Interviewer: A phenylalanine on a loop near the target's C-terminus stands out at this site, lying against a nanobody's framework. The target is large ribosomal subunit protein uL23 from Lacticaseibacillus casei.

Its sequence: MEARDIILRPIVTEQSMAEMDNRKYTFEVALHATKPQVRKAVEEIFGVKVVNVNIANVRGKKKRQGRYEGMTRRRRKALIALSADSKEIKIFADEDNDKK

The starting nanobody: QVQLQESGGGLVQPGSSLRLSCAASGFTFEDYNMHWVRQAPGKGPEWVSIIDPENGETNYATSVKGRFSISRDNPSKTLYLQMNSLRPEDSAVYYCAREPSYYKDPGRGGGLLYRGQGTQVTVSS

Backbone model:
């Protein structure tokens, strides 16, 4: 089981950007992911120390397409809190590389 | 190699319009959410907009809603930002940004978004 199978993508919005000031970050995660799996995967991918994981399941929503109704896909979100002595996760990893 | 190249910035007066473009290469453009993020001198990055790859759903920061419009053209692998009614506070370097796919992009680390070099927008009287 690989960290890349657990953490699918970051969720970057106006709200999640504001939460970064409090060392909190939001990711979409695999539907089967557990809190320990999420913590380990985030620590591996970003090299950070995680102190808390909160998970929310986002149900599908009705969506009309012509005469037929469908559902948006289910999603699983994780809100990650980093320890006070952890490095931050920056929005752009390439910022340091771009300075060269 | 993932490459994003922004263009279309410039010096304009308040109330003007500009259209930014971002040429993408090195990945399957149509699979990814794309973002615009801007950064004014001496300030942290500010998220501006997102566009969903499948259904084209969009969202915007409150400061730009109603004035900016994000769009994409998947065949040409190009992302756009139409900026109308520009204000001096919109002055910034504008970055085209791709979400990483940790599943598809092994070895990628450290950041929440992958960006280009940016294009400067300056709105001044």
């Amino acid at each position: 089981m690989e960290a890349r199978d657990i953490i699918l993508r970051p969720i970057v919005t106006e709200q999640s950007m504001a939460e970064m000031d409090n060392r909190k970050y939001t990711f979409e995660v695999a539907l089967h992911a557990t809190k320990p799996q999420v913590r380990k995967a985030v620590e591996e991918i970003f090299g950070v120390k995680v102190v808390n994981v909160n998970i929310a399941n986002v149900r599908g929503k009705k969506k009309r397409q012509g005469r037929y109704e469908g559902m948006t896909r289910r999603r699983r979100k994780a809100l990650i809190a980093l320890s006070a002595d952890s490095k931050e996760i920056k929005i752009f990893a390439d910022e340091d590389n771009d300075k060269k | 190699q993932v490459q994003l190249q922004e263009s279309g910035g410039g010096l304009v007066q308040p109330g003007s319009s500009l259209r930014l473009s971002c040429a993408a290469s090195g990945f399957t453009f149509e699979d990814y959410n794309m973002h615009w993020v801007r950064q004014a001198p001496g300030k942290g990055p500010e998220w501006v907009s997102i566009i969903d790859p499948e259904n084209g759903e969009t969202n915007y920061a409150t400061s730009v809603k109603g004035r900016f419009s994000i769009s994409r053209d998947n065949p040409s692998k190009t992302l756009y930002l139409q900026m109308n009614s520009l204000r001096p506070e919109d002055s910034a370097v504008y970055y085209c940004a791709r979400e990483p796919s940790y599943y598809k992009d092994p070895g990628r680390g450290g950041g929440l978004l992958y960006r280009g070099q940016g294009t400067q927008v300056t709105v001044s009287s």

How do they meet?

Designer: Every structure and binding outcome here is predicted from a modelled interface, not measured. Numbering runs sequentially along each chain, without an antibody scheme. That phenylalanine, target F92, meets binder V37, P45, Y95, L113 and R115, while CDR3 covers target R9, P10 and V12.

Interviewer: Binder N55 in CDR2 grazes target K63. In CDR3, R108 grazes target I45, and L113 rests on target V12, I91 and F92. Is the variant with N55D, R108K and L113F an upgrade or a downgrade?

Designer: A predicted downgrade. F113 keeps those partners, but the pose shifts, and binder E57 and E99 lose their salt bridges to target K63 and R9. No single mutation can be blamed.

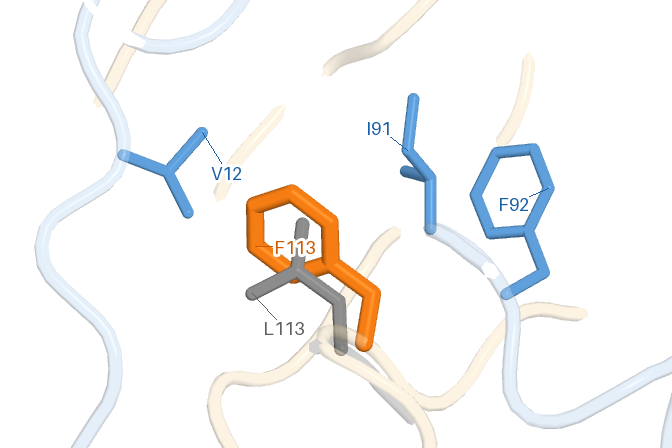
L113F beside target V12, I91 and F92, with the old side chain gray, the new one orange and target residues blue. Dashes in these pictures mark polar contacts in a single prediction; the discussion ignores those that don't recur across predictions.

Interviewer: Characterise R108S alone, which replaces that light touch on target I45.

Designer: Neutral: predicted binding is unaltered. Serine only brushes target R4, suggesting the arginine contributes little.

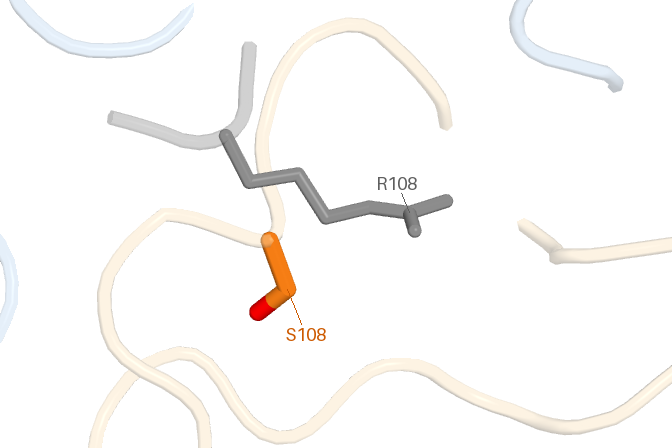
R108S, with no target residue close enough to draw.

Interviewer: With R108M instead, would the binder hold on more firmly?

Designer: No, about as firmly, by prediction. Methionine settles against target R4 and I45, but the added contact brings no evident benefit.

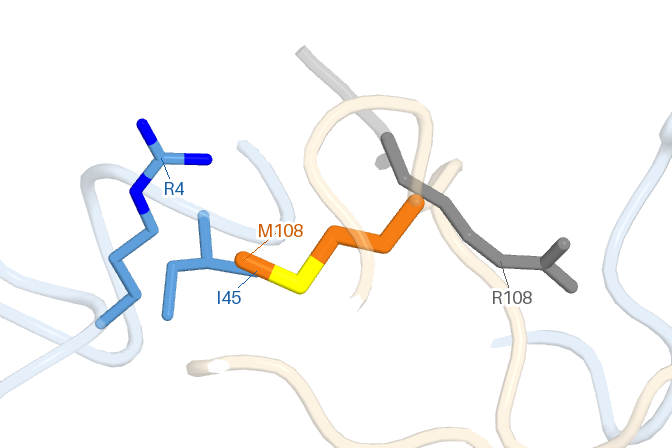
R108M with target R4 and I45.

Interviewer: CDR3's S101 skims target L8. Is binding diminished in the S101T variant?

Designer: No, modelled binding is undiminished. Threonine finds no lasting partner, so its extra methyl probably matters little.

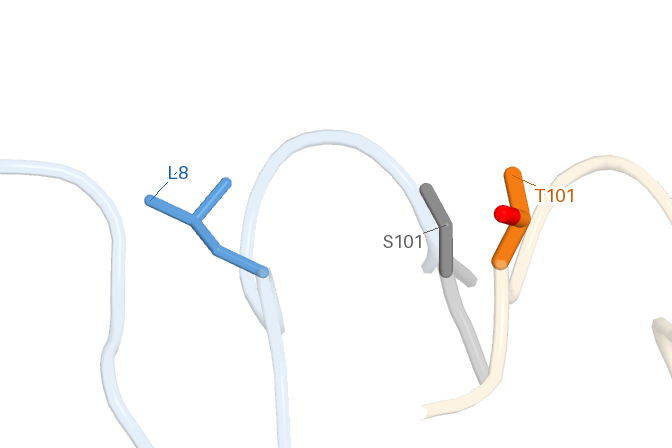
S101T with target L8.

Interviewer: Nearby, binder Y103 just reaches target R4 and D5. Would Y103S make the binder better?

Designer: Probably not; the prediction looks unchanged. Serine still brushes R4, and the ring seems dispensable.

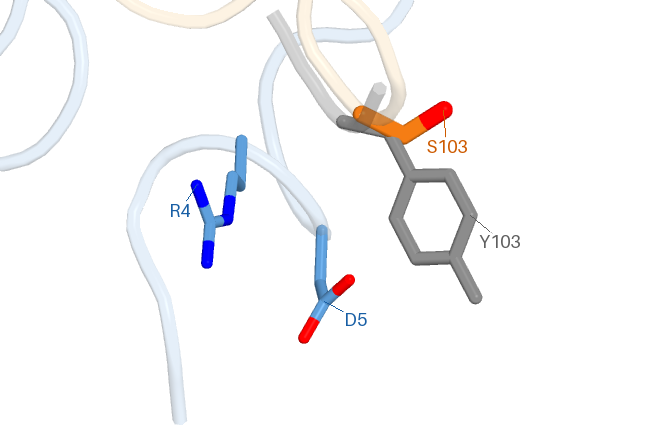
Y103S with target R4 and D5.

Interviewer: N33 in CDR1 hardly meets target R9. Is N33Y an upgrade or a downgrade?

Designer: A predicted upgrade, and it becomes the parent, the design later mutations build on. Tyrosine lies against R9 and hydrogen-bonds to target R73, which also gains a salt bridge from binder E54. The longer side chain probably spans a gap asparagine cannot.

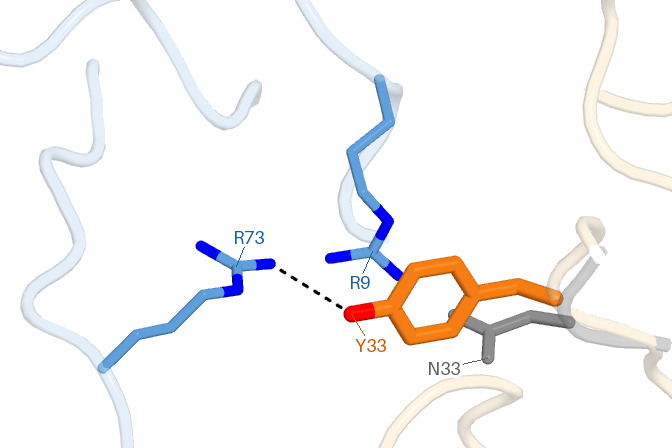
N33Y with target R9 and R73.

Interviewer: CDR3's G109 has no stable target contact. Characterise the effect of G109P.

Designer: Neutral for computed binding. Proline meets target I45 and F46, while binder E99 loses packing against target R9 and P10, so the changes may cancel.

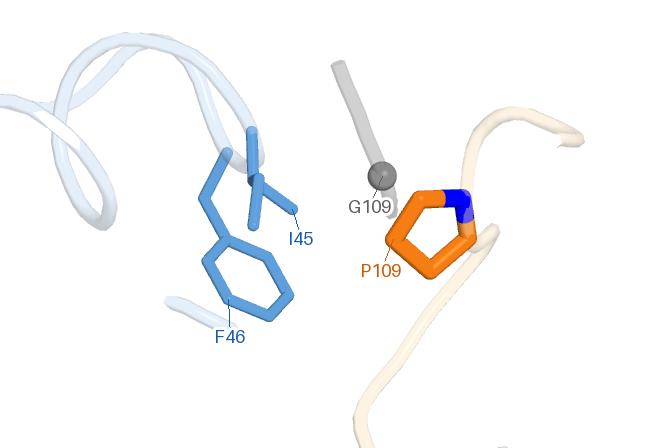
G109P with target I45 and F46.

Interviewer: Binder L113 sits against target V12, I91 and F92, pairing its backbone with I91 and A93. Would L113W give a firmer hold?

Designer: No, a weaker one is expected. Tryptophan also reaches target P10 and hydrogen-bonds to I91, but the backbone pairing goes and the pose moves. It is probably too bulky here.

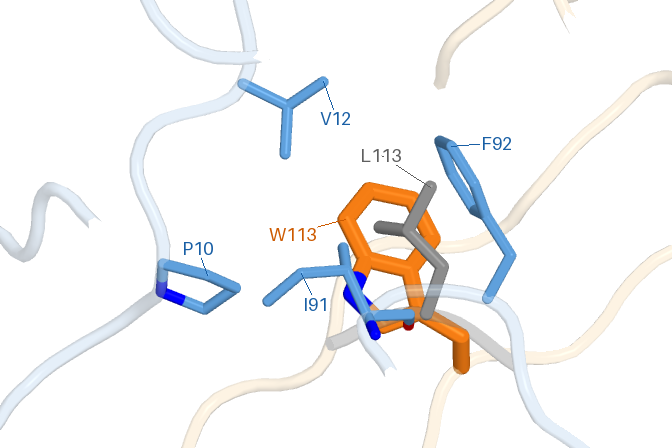
L113W with target P10, V12, I91 and F92.

Interviewer: In the parent's CDR3, Y103 leans on target R4, G109 has no partner, and G110 grazes target K90 and A93. Is binding diminished with Y103R, G109P and G110P together?

Designer: No; predicted binding is slightly enhanced, and all three join the parent. R103 forms a salt bridge with target D5, while the prolines make almost no contact. Charge pairing or a stiffer loop could help, but the credit cannot be divided.

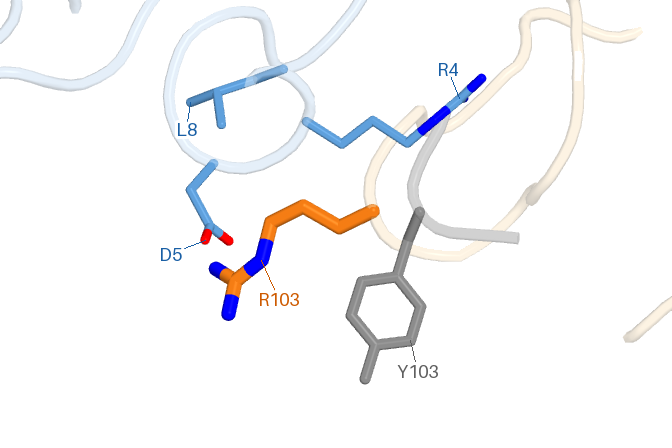
Y103R with target R4, D5 and L8.

Interviewer: CDR3's Y102 nestles among target R4, I7, L8, R9, P10, F27 and F46, with backbone hydrogen bonds to R4 and L8. Would Y102W make the binder better?

Designer: Probably not; it looks unchanged in the model. Tryptophan loses R4 and both bonds but covers the rest, suggesting this largely hydrophobic patch accepts another aromatic ring.

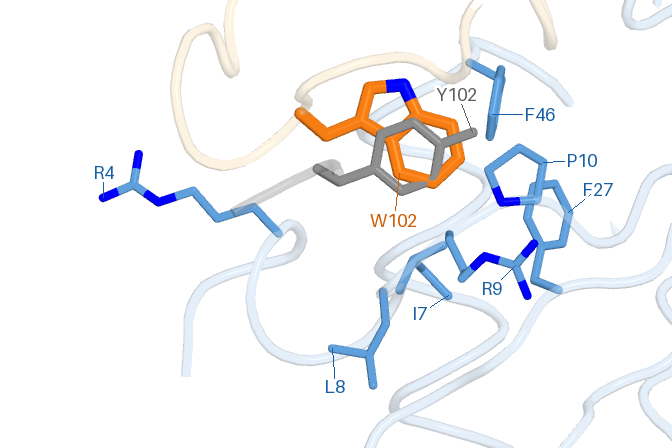
Y102W with target R4, I7, L8, R9, P10, F27 and F46.

Interviewer: Binder P110 only skims target A93. Is P110F an upgrade or a downgrade?

Designer: Neither; the prediction is a sideways move. Phenylalanine merely brushes target K90 and A93, apparently finding no pocket.

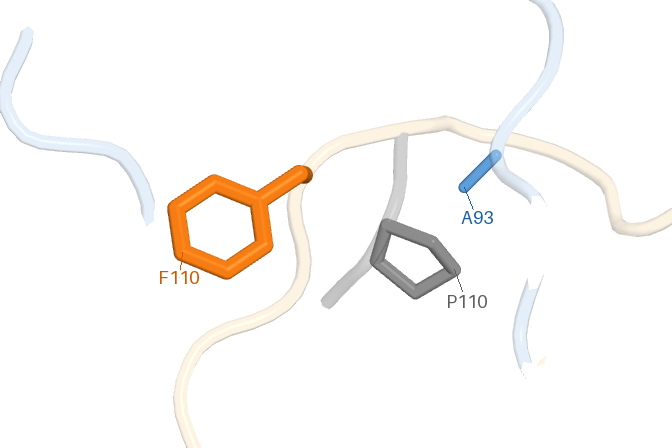
P110F with target A93.

Interviewer: CDR2's E57 forms a salt bridge with target K63, binder Y102 fills its patch, and binder R108 now grazes target R4. Characterise E57D, Y102F and R108K together.

Designer: Neutral: computed binding is unaltered. D57 keeps the bridge, F102 keeps tyrosine's contacts, and K108 hydrogen-bonds to target N97. The tyrosine hydroxyl appears unnecessary.

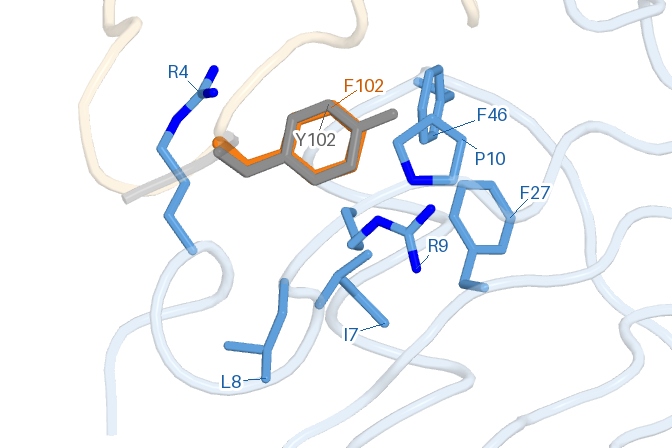
Y102F with target R4, I7, L8, R9, P10, F27 and F46.

Interviewer: Binder Y33 rests on target R9, binder N55 has no steady partner, and binder R103 pairs with target D5. With Y33N, N55D and R103Y, would the hold be firmer?

Designer: No, it is predicted to be far weaker. D55 gains a salt bridge to target K61, but N33 leaves R9, Y103 cannot pair charges with D5, and binder E99 loses its bridge to R9. Undoing two inherited mutations plausibly hurts, though N55D may share the blame.

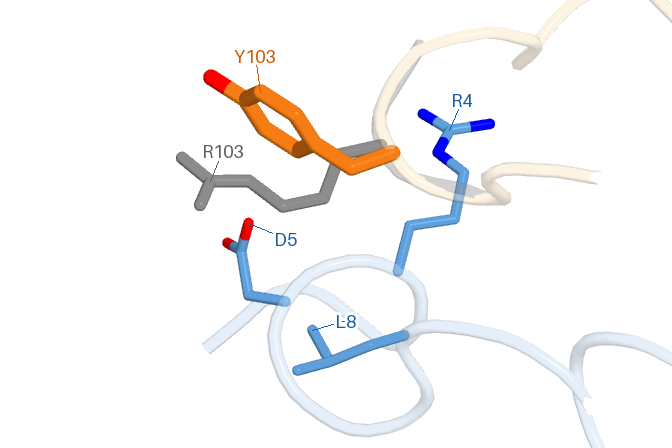
R103Y with target R4, D5 and L8.

Interviewer: Binder S101 still skims target L8. Is binding diminished in the S101D variant?

Designer: No, it is predicted to be undiminished. Like threonine, aspartate makes no lasting contact, so this position seems tolerant.

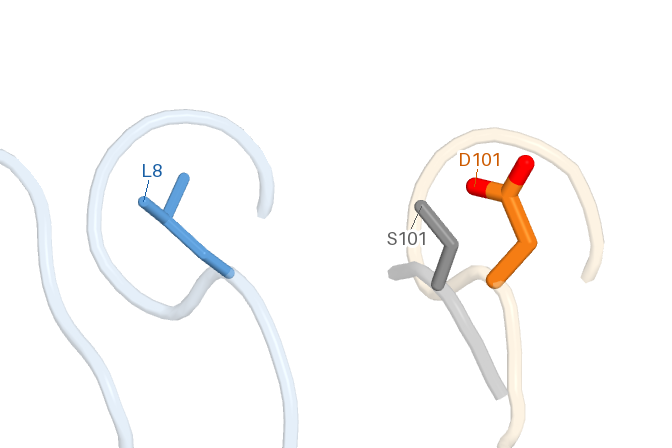
S101D with target L8.

Interviewer: Binder E57 bridges to target K63, while binder Y102 occupies its patch and P109 lacks a partner. Would E57D, Y102F and P109Y make the binder better?

Designer: Probably not; modelled binding looks unchanged. Y109 lies against target I45, F46 and G47, and F102 keeps most of the patch, but D57 loses the bridge. Gains and losses may balance.

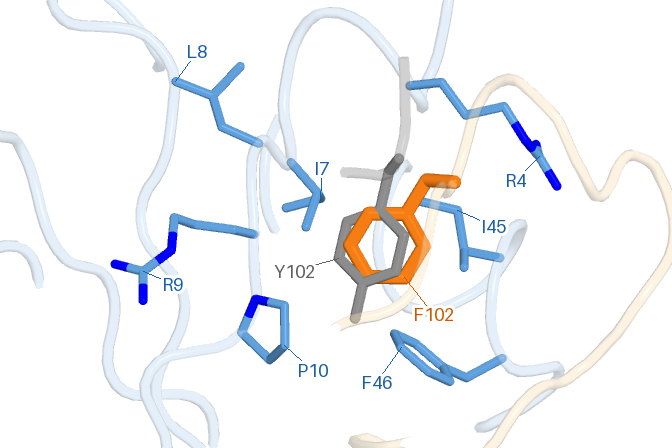
Y102F with target R4, I7, L8, R9, P10, I45 and F46.

Interviewer: In CDR3, Y102 has that broad patch, R103 has target D5, and P106 grazes target R4. Is the variant with Y102L, R103W and P106E an upgrade or a downgrade?

Designer: A computed downgrade, with a shifted pose. Leucine reaches only target R9 and P10, tryptophan trades the salt bridge for target A3, R4, E44 and I45, and glutamate finds no partner. Losing the ring or the charge pair could explain it, but neither is isolated.

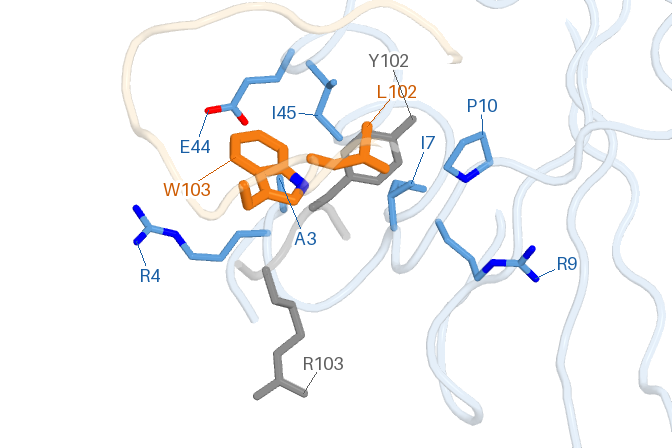
Y102L and R103W with target A3, R4, I7, R9, P10, E44 and I45.

Interviewer: CDR3's P100 sits against target P10. Characterise the effect of P100V.

Designer: Favourable: predicted binding improves, and the mutation is kept. Valine only brushes target P10 and A93, while binder W47 gains target M17, as it also does in some poorer variants. The contacts don't explain this gain.

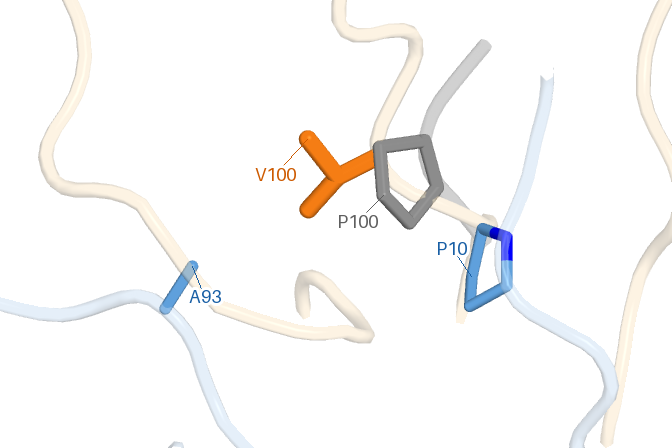
P100V with target P10 and A93.

Interviewer: Which design comes out best overall?

Designer: The one carrying N33Y, P100V, Y103R, G109P and G110P. It is predicted to bind far better than the start, with a confidently modelled interface.

Its sequence: QVQLQESGGGLVQPGSSLRLSCAASGFTFEDYYMHWVRQAPGKGPEWVSIIDPENGETNYATSVKGRFSISRDNPSKTLYLQMNSLRPEDSAVYYCAREVSYRKDPGRPPGLLYRGQGTQVTVSS

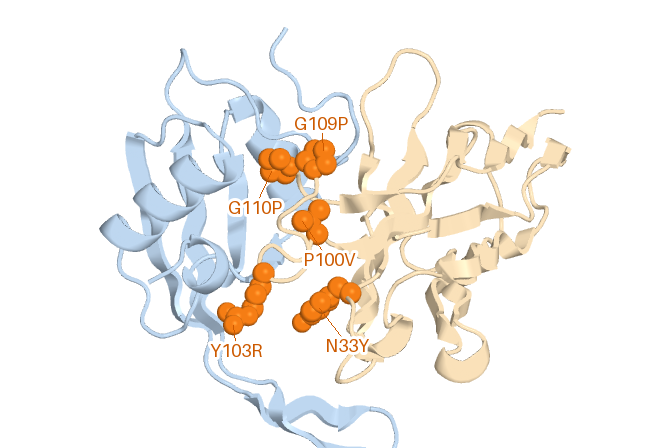
The final complex, target pale blue and binder pale orange, with side chains that differ from the start as orange spheres.

Interviewer: What does this target want from a binder?

Designer: The predictions favour a hydrophobic centre with paired backbones. Binder L112 and L113 together cover target P10, V12, M20, F27, I89, I91 and F92, and hydrogen-bond along the target backbone at K90, I91 and A93. The framework surrounds target F92, while binder W47 and T62 engage the stretch from target V12 to E14. At binder position 102 they favour an aromatic ring, with tyrosine, phenylalanine and tryptophan all faring similarly.

Around that centre, they favour matched polar groups: binder Y33 against target R9 and R73, acidic E99 and E54 facing those same arginines, and, more tentatively, binder R103 opposite target D5. In the binder's CDR3, valine is preferred to proline at 100, while 101, 108, 109 and 110 tolerate the substitutions tried alone.

They argue against tryptophan at binder 113 and, from combined mutations only, suggest caution with phenylalanine there, leucine at 102 and aspartate at 55. Extra contact at the rim, by itself, earns no clear predicted gain.